Mutating a nanobody against the RWD domain of ifkC

The target was the RWD domain of the probable serine/threonine-protein kinase ifkC from Dictyostelium discoideum.

Target sequence: MELEALQAIFNDEFITMDPIIINRNMDTIIEGIKPIRESARFRITIKPYVGDDEKCFVSIYLVVGFPEKYPVVLPSIQVLVNKGLPQKKAIELEEKLIRESQGKIGNIMIFDLCEIAKDFLNEN

Starting nanobody, numbered sequentially rather than by an antibody scheme: QLQLVESGGGLVQAGGSMRLSCAASRNADIAYSGWHRQAPGKQRELVAKIISGGIKYADSVKGRFTISRDNTKNTVYLQMNSLKVEDTAVYYCAAYSRDDGLLYWGQGTQVTVSS

Structure prediction before any mutation:
């Protein structure tokens, strides 16, 4: 339902990716690793607010993973630079989106996160 | 539930103009408004959209079609000028409501462009 809406809204800027699945049987040096079983993973291209006639010099990829119990459990959120944005700003945006997602637990949230990312790109 | 009703479709000669309307059944917080079309035997494709205050068009219609919105009437329009036979399709409006996080679709209106 949310995925279908995002696909229609973002069209060719929405790319499906393979979900991540990690089993509990791994030997771990890192305490606390839990099994991950995503139900969906996708990428959305985010640009500043521009019209058809404007060239876009900045864009990022928002990579999202849905755990099985999303939106009760937070999504995986990653920001990758496509062009024009310094890596330091991409990290800042990613941290901002993770913080914003915490306030939206229990609700579908990805469109709102995309809007926040667009606003961030317009300010920077 | 939000309902979308398209109107304005029909038969038009190539080179002509037509205006489609998409009326929403209630005032809602609409974050996305779009027109999509589906020609026989083809997949539905984006025609024009209004998202986050920006407007985008498919390359095939840019310069000929105009999307607009009248918030006082909860209605989205598609003005289609310089129509071509390849514009023949069923046209669907879509709206994304922030109120419930759902994308709503109209039932579609047929546009037929004759040569």
């Amino acid at each position: 339902m949310e995925l279908e809406a995002l696909q229609a809204i973002f069209n060719d800027e929405f790319i499906t990716m393979d979900p991540i699945i990690i089993n509990r049987n791994m030997d771990t040096i890192i305490e606390g690793i839990k099994p991950i079983r995503e139900s969906a993973r996708f990428r959305i291209t985010i640009k500043p607010y521009v019209g058809d006639d404007e060239k876009c010099f900045v864009s990022i990829y928002l990579v999202v993973g849905f755990p099985e119990k999303y939106p009760v459990v937070l999504p995986s959120i990653q920001v990758l630079v496509n062009k024009g944005l310094p890596q330091k700003k991409a990290i800042e945006l990613e941290e901002k989106l993770i913080r914003e997602s915490q306030g939206k637990i229990g609700n579908i949230m990805i469109f709102d996160l995309c809007e926040i990312a667009k606003d961030f790109l317009n300010e920077n | 539930q939000l309902q979308l009703v398209e109107s304005g479709g029909g038969l038009v000669q190539a080179g002509g103009s037509m205006r489609l309307s998409c009326a929403a059944s209630r005032n809602a917080d609409i974050a996305y408004s779009g027109w999509h079309r589906q020609a026989p035997g083809k997949q539905r494709e984006l025609v024009a959209k209004i998202i986050s205050g920006g407007i985008k068009y498919a390359d095939s219609v840019k310069g000929r079609f105009t999307i607009s919105r009248d918030n006082t009437k909860n209605t989205v329009y598609l003005q289609m000028n310089s129509l071509k036979v390849e514009d023949t399709a069923v046209y669907y409006c879509a709206a994304y409501s922030r109120d419930d996080g759902l994308l709503y679709w109209g039932q579609g209106t047929q546009v037929t462009v004759s040569s």

Every structure and every effect on binding described here was predicted by computation, not measured.

The first variant changed the nanobody from Y to I at position 32, R to F at position 98 and G to I at position 101. Predicted affinity fell sharply. In the starting design, Y32 in CDR1 rested against target I9, while in CDR3, R98 formed a salt bridge with target E115 and G101 grazed target I108. The variant could not be placed reliably on the target. Removing the charge pair may have contributed, but no single mutation could be blamed. The starting design remained the current lead.

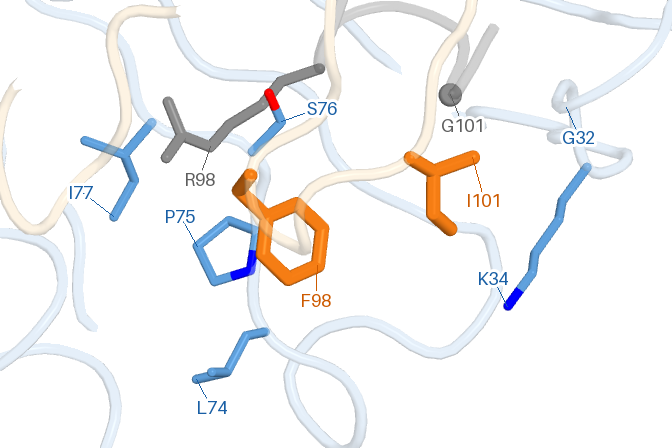
R to F at position 98 and G to I at position 101, with old side chains gray, new ones orange and target residues, including K34, L74 and P75, blue. Here and below, any dashes link polar atoms that lie close in one sampled model; a bond that most other predictions lack is treated as absent in the text.

The second variant combined I to L at position 51, G to E at position 54 and S to V at position 97. The modelled interaction got stronger. In CDR2, L51 kept isoleucine's contacts with target F10 and F111 and also reached I9, suggesting a better fit to this hydrophobic patch. Binder E54 lay near the like charge of target D53, which gained a salt bridge to binder K56. V97 made no lasting target contact. This variant became the current lead.

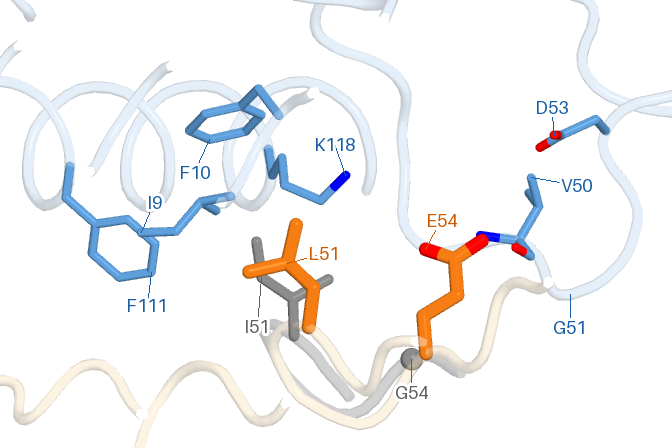
I to L at position 51 and G to E at position 54, with target I9, F10, D53 and F111.

Next came K to I at position 49, K to R at position 56 and L to F at position 103. Together they were expected to reduce affinity greatly, and they were dropped. Binder K49 had hydrogen-bonded to the backbone of target I9, K56 had paired with target D53, and L103 had touched target A5. An isoleucine side chain cannot donate that hydrogen bond, but without a dependable structure the cause stayed uncertain.

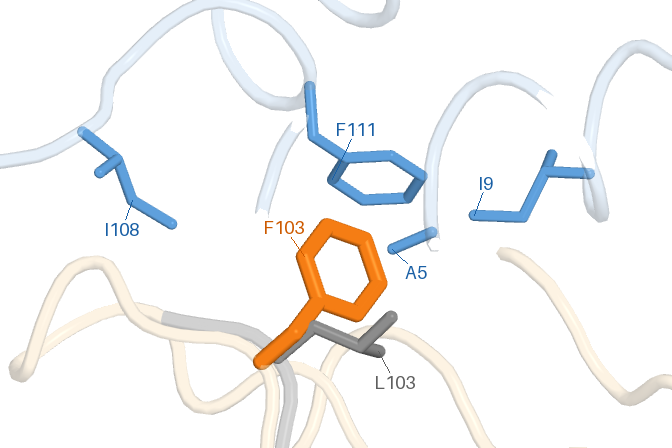
L to F at position 103, with target A5, I9, I108 and F111.

With E to D at position 54 and D to S at position 99, predicted affinity was essentially unchanged. The shorter D54 hydrogen-bonded to the backbone of target G51 but remained near the negative charge of target D53. Neither residue at position 99 engaged the target steadily. Gains and losses elsewhere apparently balanced, and the current lead was kept.

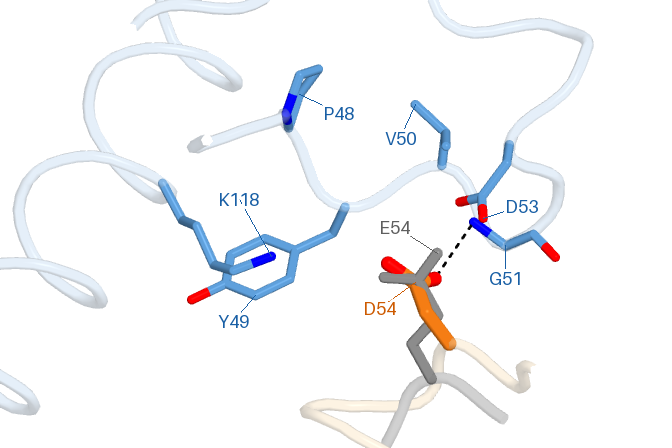
E to D at position 54, with target Y49, G51 and D53.

Two reversions, E to G at position 54 and V to S at position 97, left the modelled interaction about as strong as before. Binder K56 lost its salt bridge, while binder I55 gained a backbone hydrogen bond with target V50. Because this variant differed from the start only by L51, the leucine appeared sufficient for the earlier gain. The current lead retained E54 and V97.

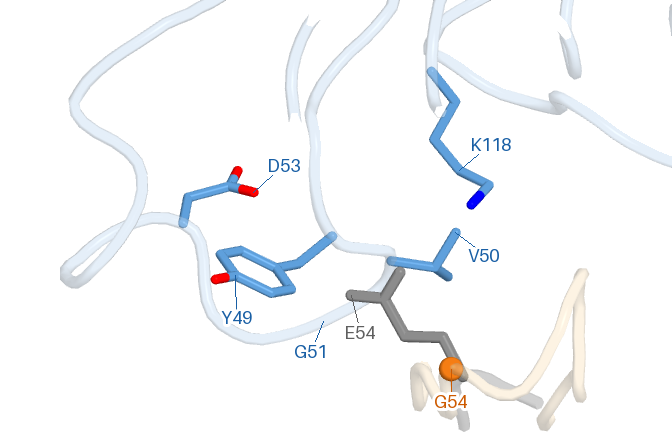
E to G at position 54, with target Y49, V50 and D53.

Changing R to K at position 98 and D to P at position 100 had little effect on predicted affinity. K98 preserved the salt bridge to target E115 and lay against target F111, suggesting that either positive side chain could serve. P100 only brushed target I108, where aspartate had made no stable contact. Neither mutation was carried forward.

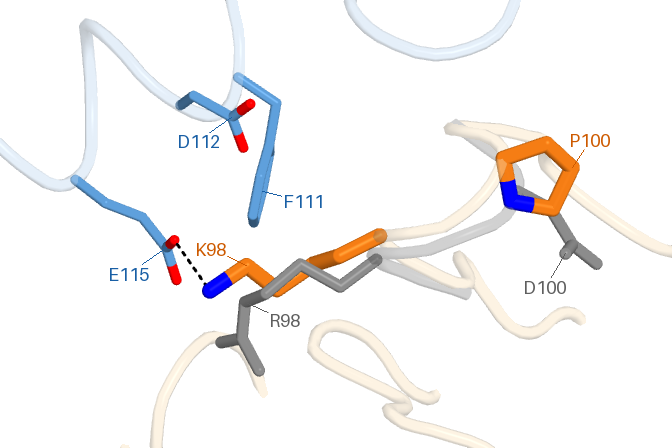
R to K at position 98 and D to P at position 100, with target F111, D112 and E115.

The next variant carried Y to M at position 96 and L to W at position 103. The modelled interaction became much weaker, so the current lead stood. Binder Y96 had covered target A5, I9 and F111, with binder L103 also against A5. No reliable binding arrangement emerged for the variant. Losing the tyrosine ring or crowding the target helix with tryptophan could each have been responsible.

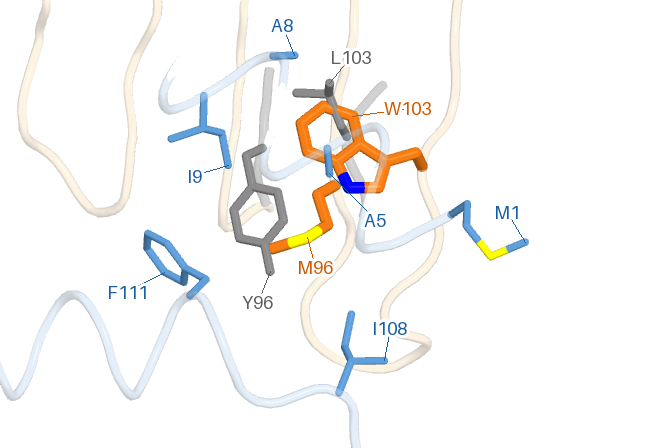
Y to M at position 96 and L to W at position 103, with target A5, A8, I9 and F111.

When Y to K at position 32 was paired with S to W at position 52, predicted affinity fell steeply. W52 kept serine's hydrogen bond to target E115 and added broad packing, including against target F10, F111 and C114. K32 still touched target I9 and bonded to the backbone of target A8, although binder K56 lost its salt bridge. These contacts did not readily explain the fall; one possibility was the cost of putting a charge beside hydrophobic I9. The variant was set aside.

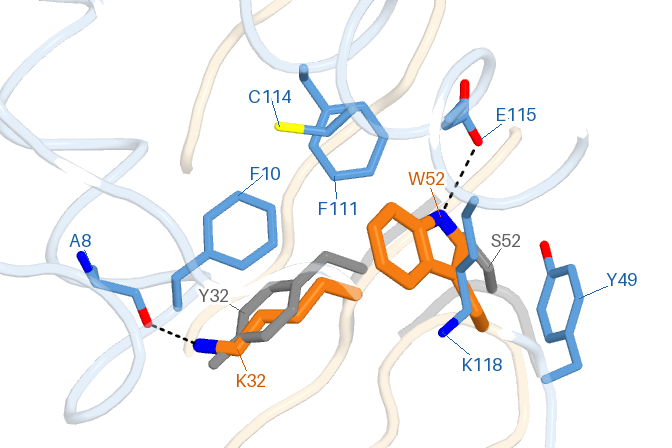
S to W at position 52 and Y to K at position 32, with target A8, F10, F111 and E115.

Y to I at position 32, together with R to G at position 98, was expected to reduce affinity severely. The mutations removed the aromatic ring beside target I9 and the charge that paired with target E115, and the resulting complex was too uncertain to interpret. As in the first variant, both positions changed at once, so their contributions could not be separated. The current lead was retained.

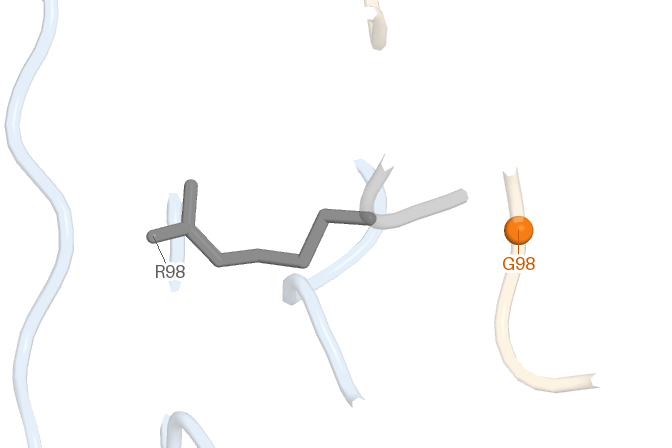
R to G at position 98, with no target residue drawn.

Another variant joined S to W at position 52 with L to T at position 102. Predicted affinity rose, and this became the current lead. Where serine had offered only a hydrogen bond to target E115, tryptophan kept that bond and spread across target F10, F111, C114, E115 and K118. T102 gave up leucine's faint contact with target M1. The large indole ring was therefore the likelier source of the gain, which in turn pointed to K32 as the liability in the earlier W52 variant.

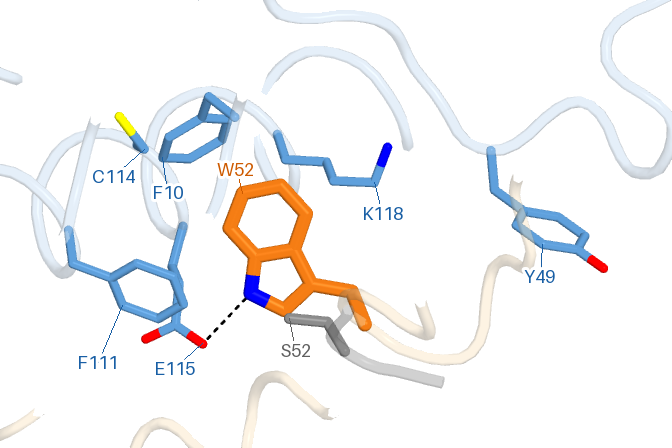
S to W at position 52, with target F10, F111, C114, E115 and K118.

The combination of W to F at position 52, Y to M at position 96 and R to K at position 98 made the modelled interaction far weaker. F52 covered the same target residues as tryptophan but could not hydrogen-bond to target E115. M96 still touched target I9 and F111, and K98 kept the salt bridge, while binder H36 and W105 lost contact with target A8. Since K98 had been tolerated before, suspicion fell mainly on F52 and M96. None was kept.

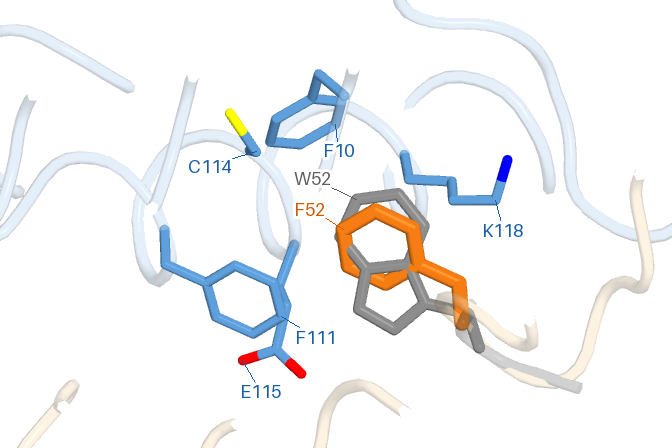
W to F at position 52, with target F10, F111, C114 and E115.

A to P at position 31, Y to R at position 96 and D to S at position 99 followed. Predicted affinity held roughly steady, and the current lead stayed. P31 touched target F111 as alanine had, and position 99 still made no stable contact. R96 preserved packing on target I9 and F111, so an aromatic ring was apparently not essential there. Binder W52 lost its hydrogen bond, perhaps offset by a restored salt bridge between binder K56 and target D53.

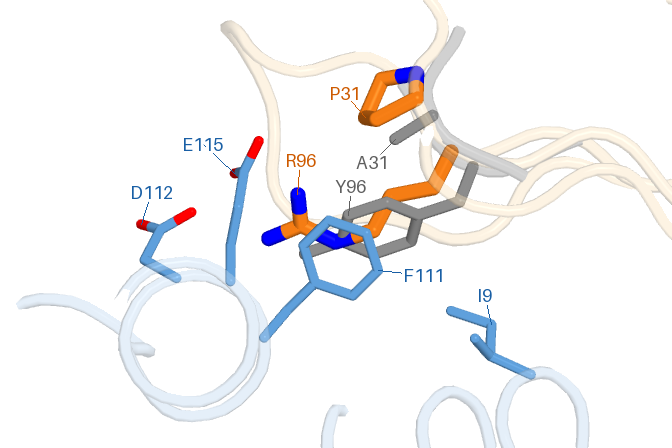
Y to R at position 96 and A to P at position 31, with target I9, F111 and D112.

After L to Y at position 51 and E to M at position 54, predicted affinity dropped a long way. Leucine had nestled against target I9, F10 and F111, whereas tyrosine only skimmed F10, E13 and F111, perhaps being too bulky to settle in. E54, which in the current lead lay against target Y49 and formed a salt bridge with target K118, gave way to a methionine that touched both but carried no charge. Both mutations were discarded.

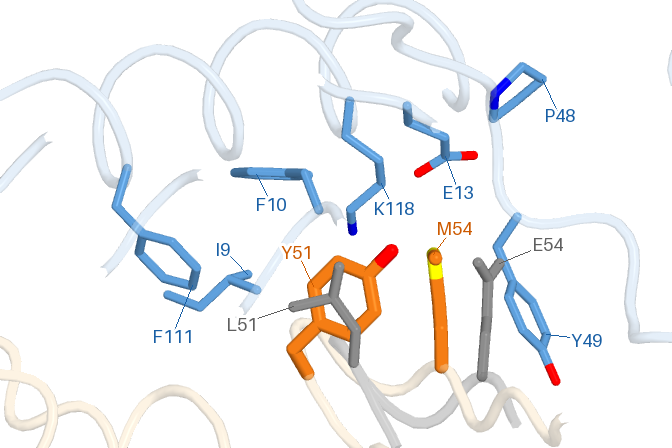
E to M at position 54 and L to Y at position 51, with target F10, Y49, F111 and K118.

D to E at position 100 and G to R at position 101 were together expected to enhance affinity. Glycine had scarcely reached target I108, but R101 lay against it, hydrogen-bonded to its backbone and formed a salt bridge with target D112. These additions apparently outweighed the nearby positive charge of target K104. Position 100 made no steady contact before or after, making arginine the more plausible contributor. The variant became the current lead.

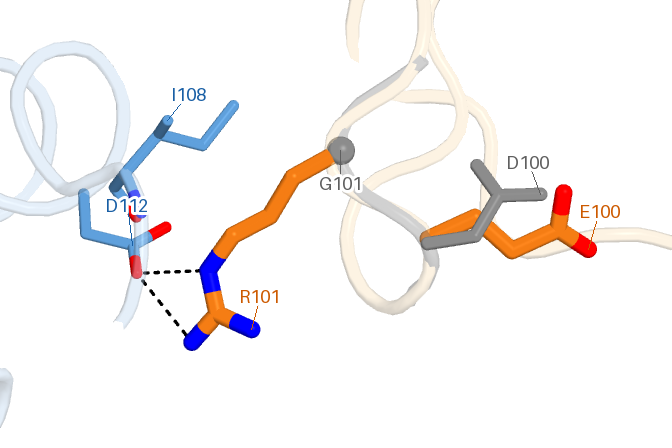
G to R at position 101 and D to E at position 100, with target I108 and D112.

A further variant carried E to D at position 54, R to N at position 98 and R to Y at position 101. The modelled interaction got weaker. D54 kept the contacts with target Y49 and K118, but N98 hardly reached target E115. Y101 still lay on target I108 and offered target D112 a hydrogen bond in place of a salt bridge. Losing both CDR3 charge pairs was the probable cause, and the current lead was kept.

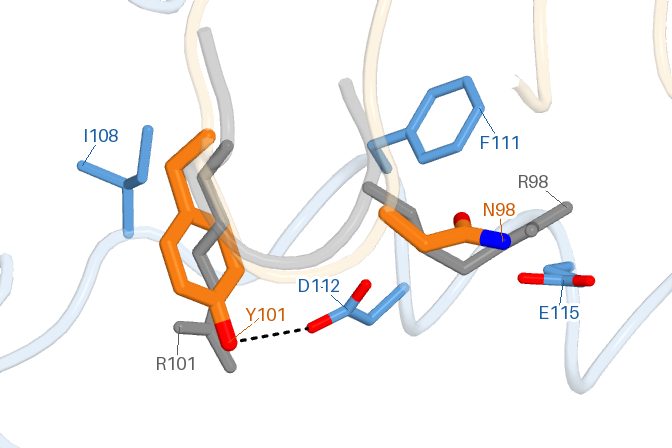
R to Y at position 101 and R to N at position 98, with target I108, D112 and E115.

With W to F at position 52, R to S at position 101 and T to I at position 102, predicted affinity fell. F52 kept its packing but lost the hydrogen bond to target E115. S101 touched target I108 without arginine's backbone bond or its salt bridge to target D112, and position 102 still had no stable partner. The lost polar contacts at either site could have explained the decline, and the mutations were not adopted.

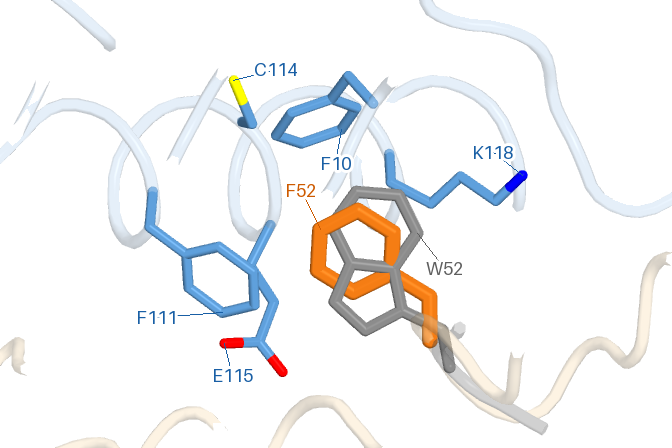
W to F at position 52, with target F10, F111, E115 and K118.

The best design overall was the lead that carried L51, W52, E54, V97, E100, R101 and T102. Its predicted affinity was far above that of the start, and its interface was modelled with confidence.

Final sequence: QLQLVESGGGLVQAGGSMRLSCAASRNADIAYSGWHRQAPGKQRELVAKILWGEIKYADSVKGRFTISRDNTKNTVYLQMNSLKVEDTAVYYCAAYVRDERTLYWGQGTQVTVSS

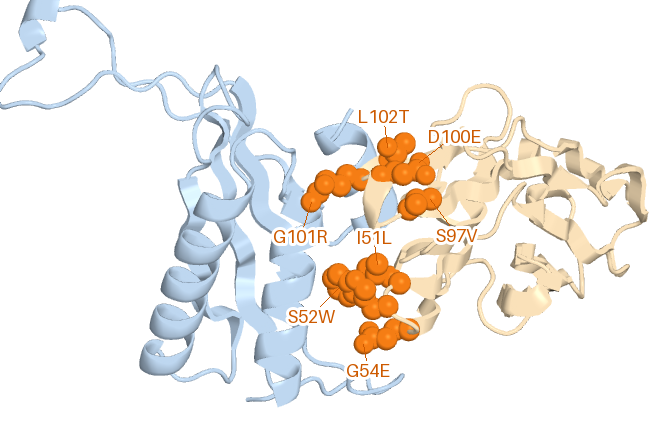
The whole final complex, with the target pale blue, the binder pale orange and side chains that differ from the start as orange spheres.

The predictions favored a binder that covered the hydrophobic patch of target I9, F10 and F111 and paired with the charges beside it. In CDR2, that meant leucine at position 51 and tryptophan at position 52, whose ring combined broad packing with a hydrogen bond to target E115. In CDR3, it meant a long positive side chain at position 98 for target E115 and arginine at position 101 for target D112 and I108. Binder Y32, K49 and Y96 gathered around target I9, and an acidic residue at position 54 met target K118, although its separate value was not established.

The predictions disfavored variants with tyrosine at binder position 51, phenylalanine at 52, methionine at 96, large aromatics at 103, replacements for Y32 or K49, or neutral residues in place of R98 or R101. Each came with other mutations, so these cautions applied most firmly to the combinations tried.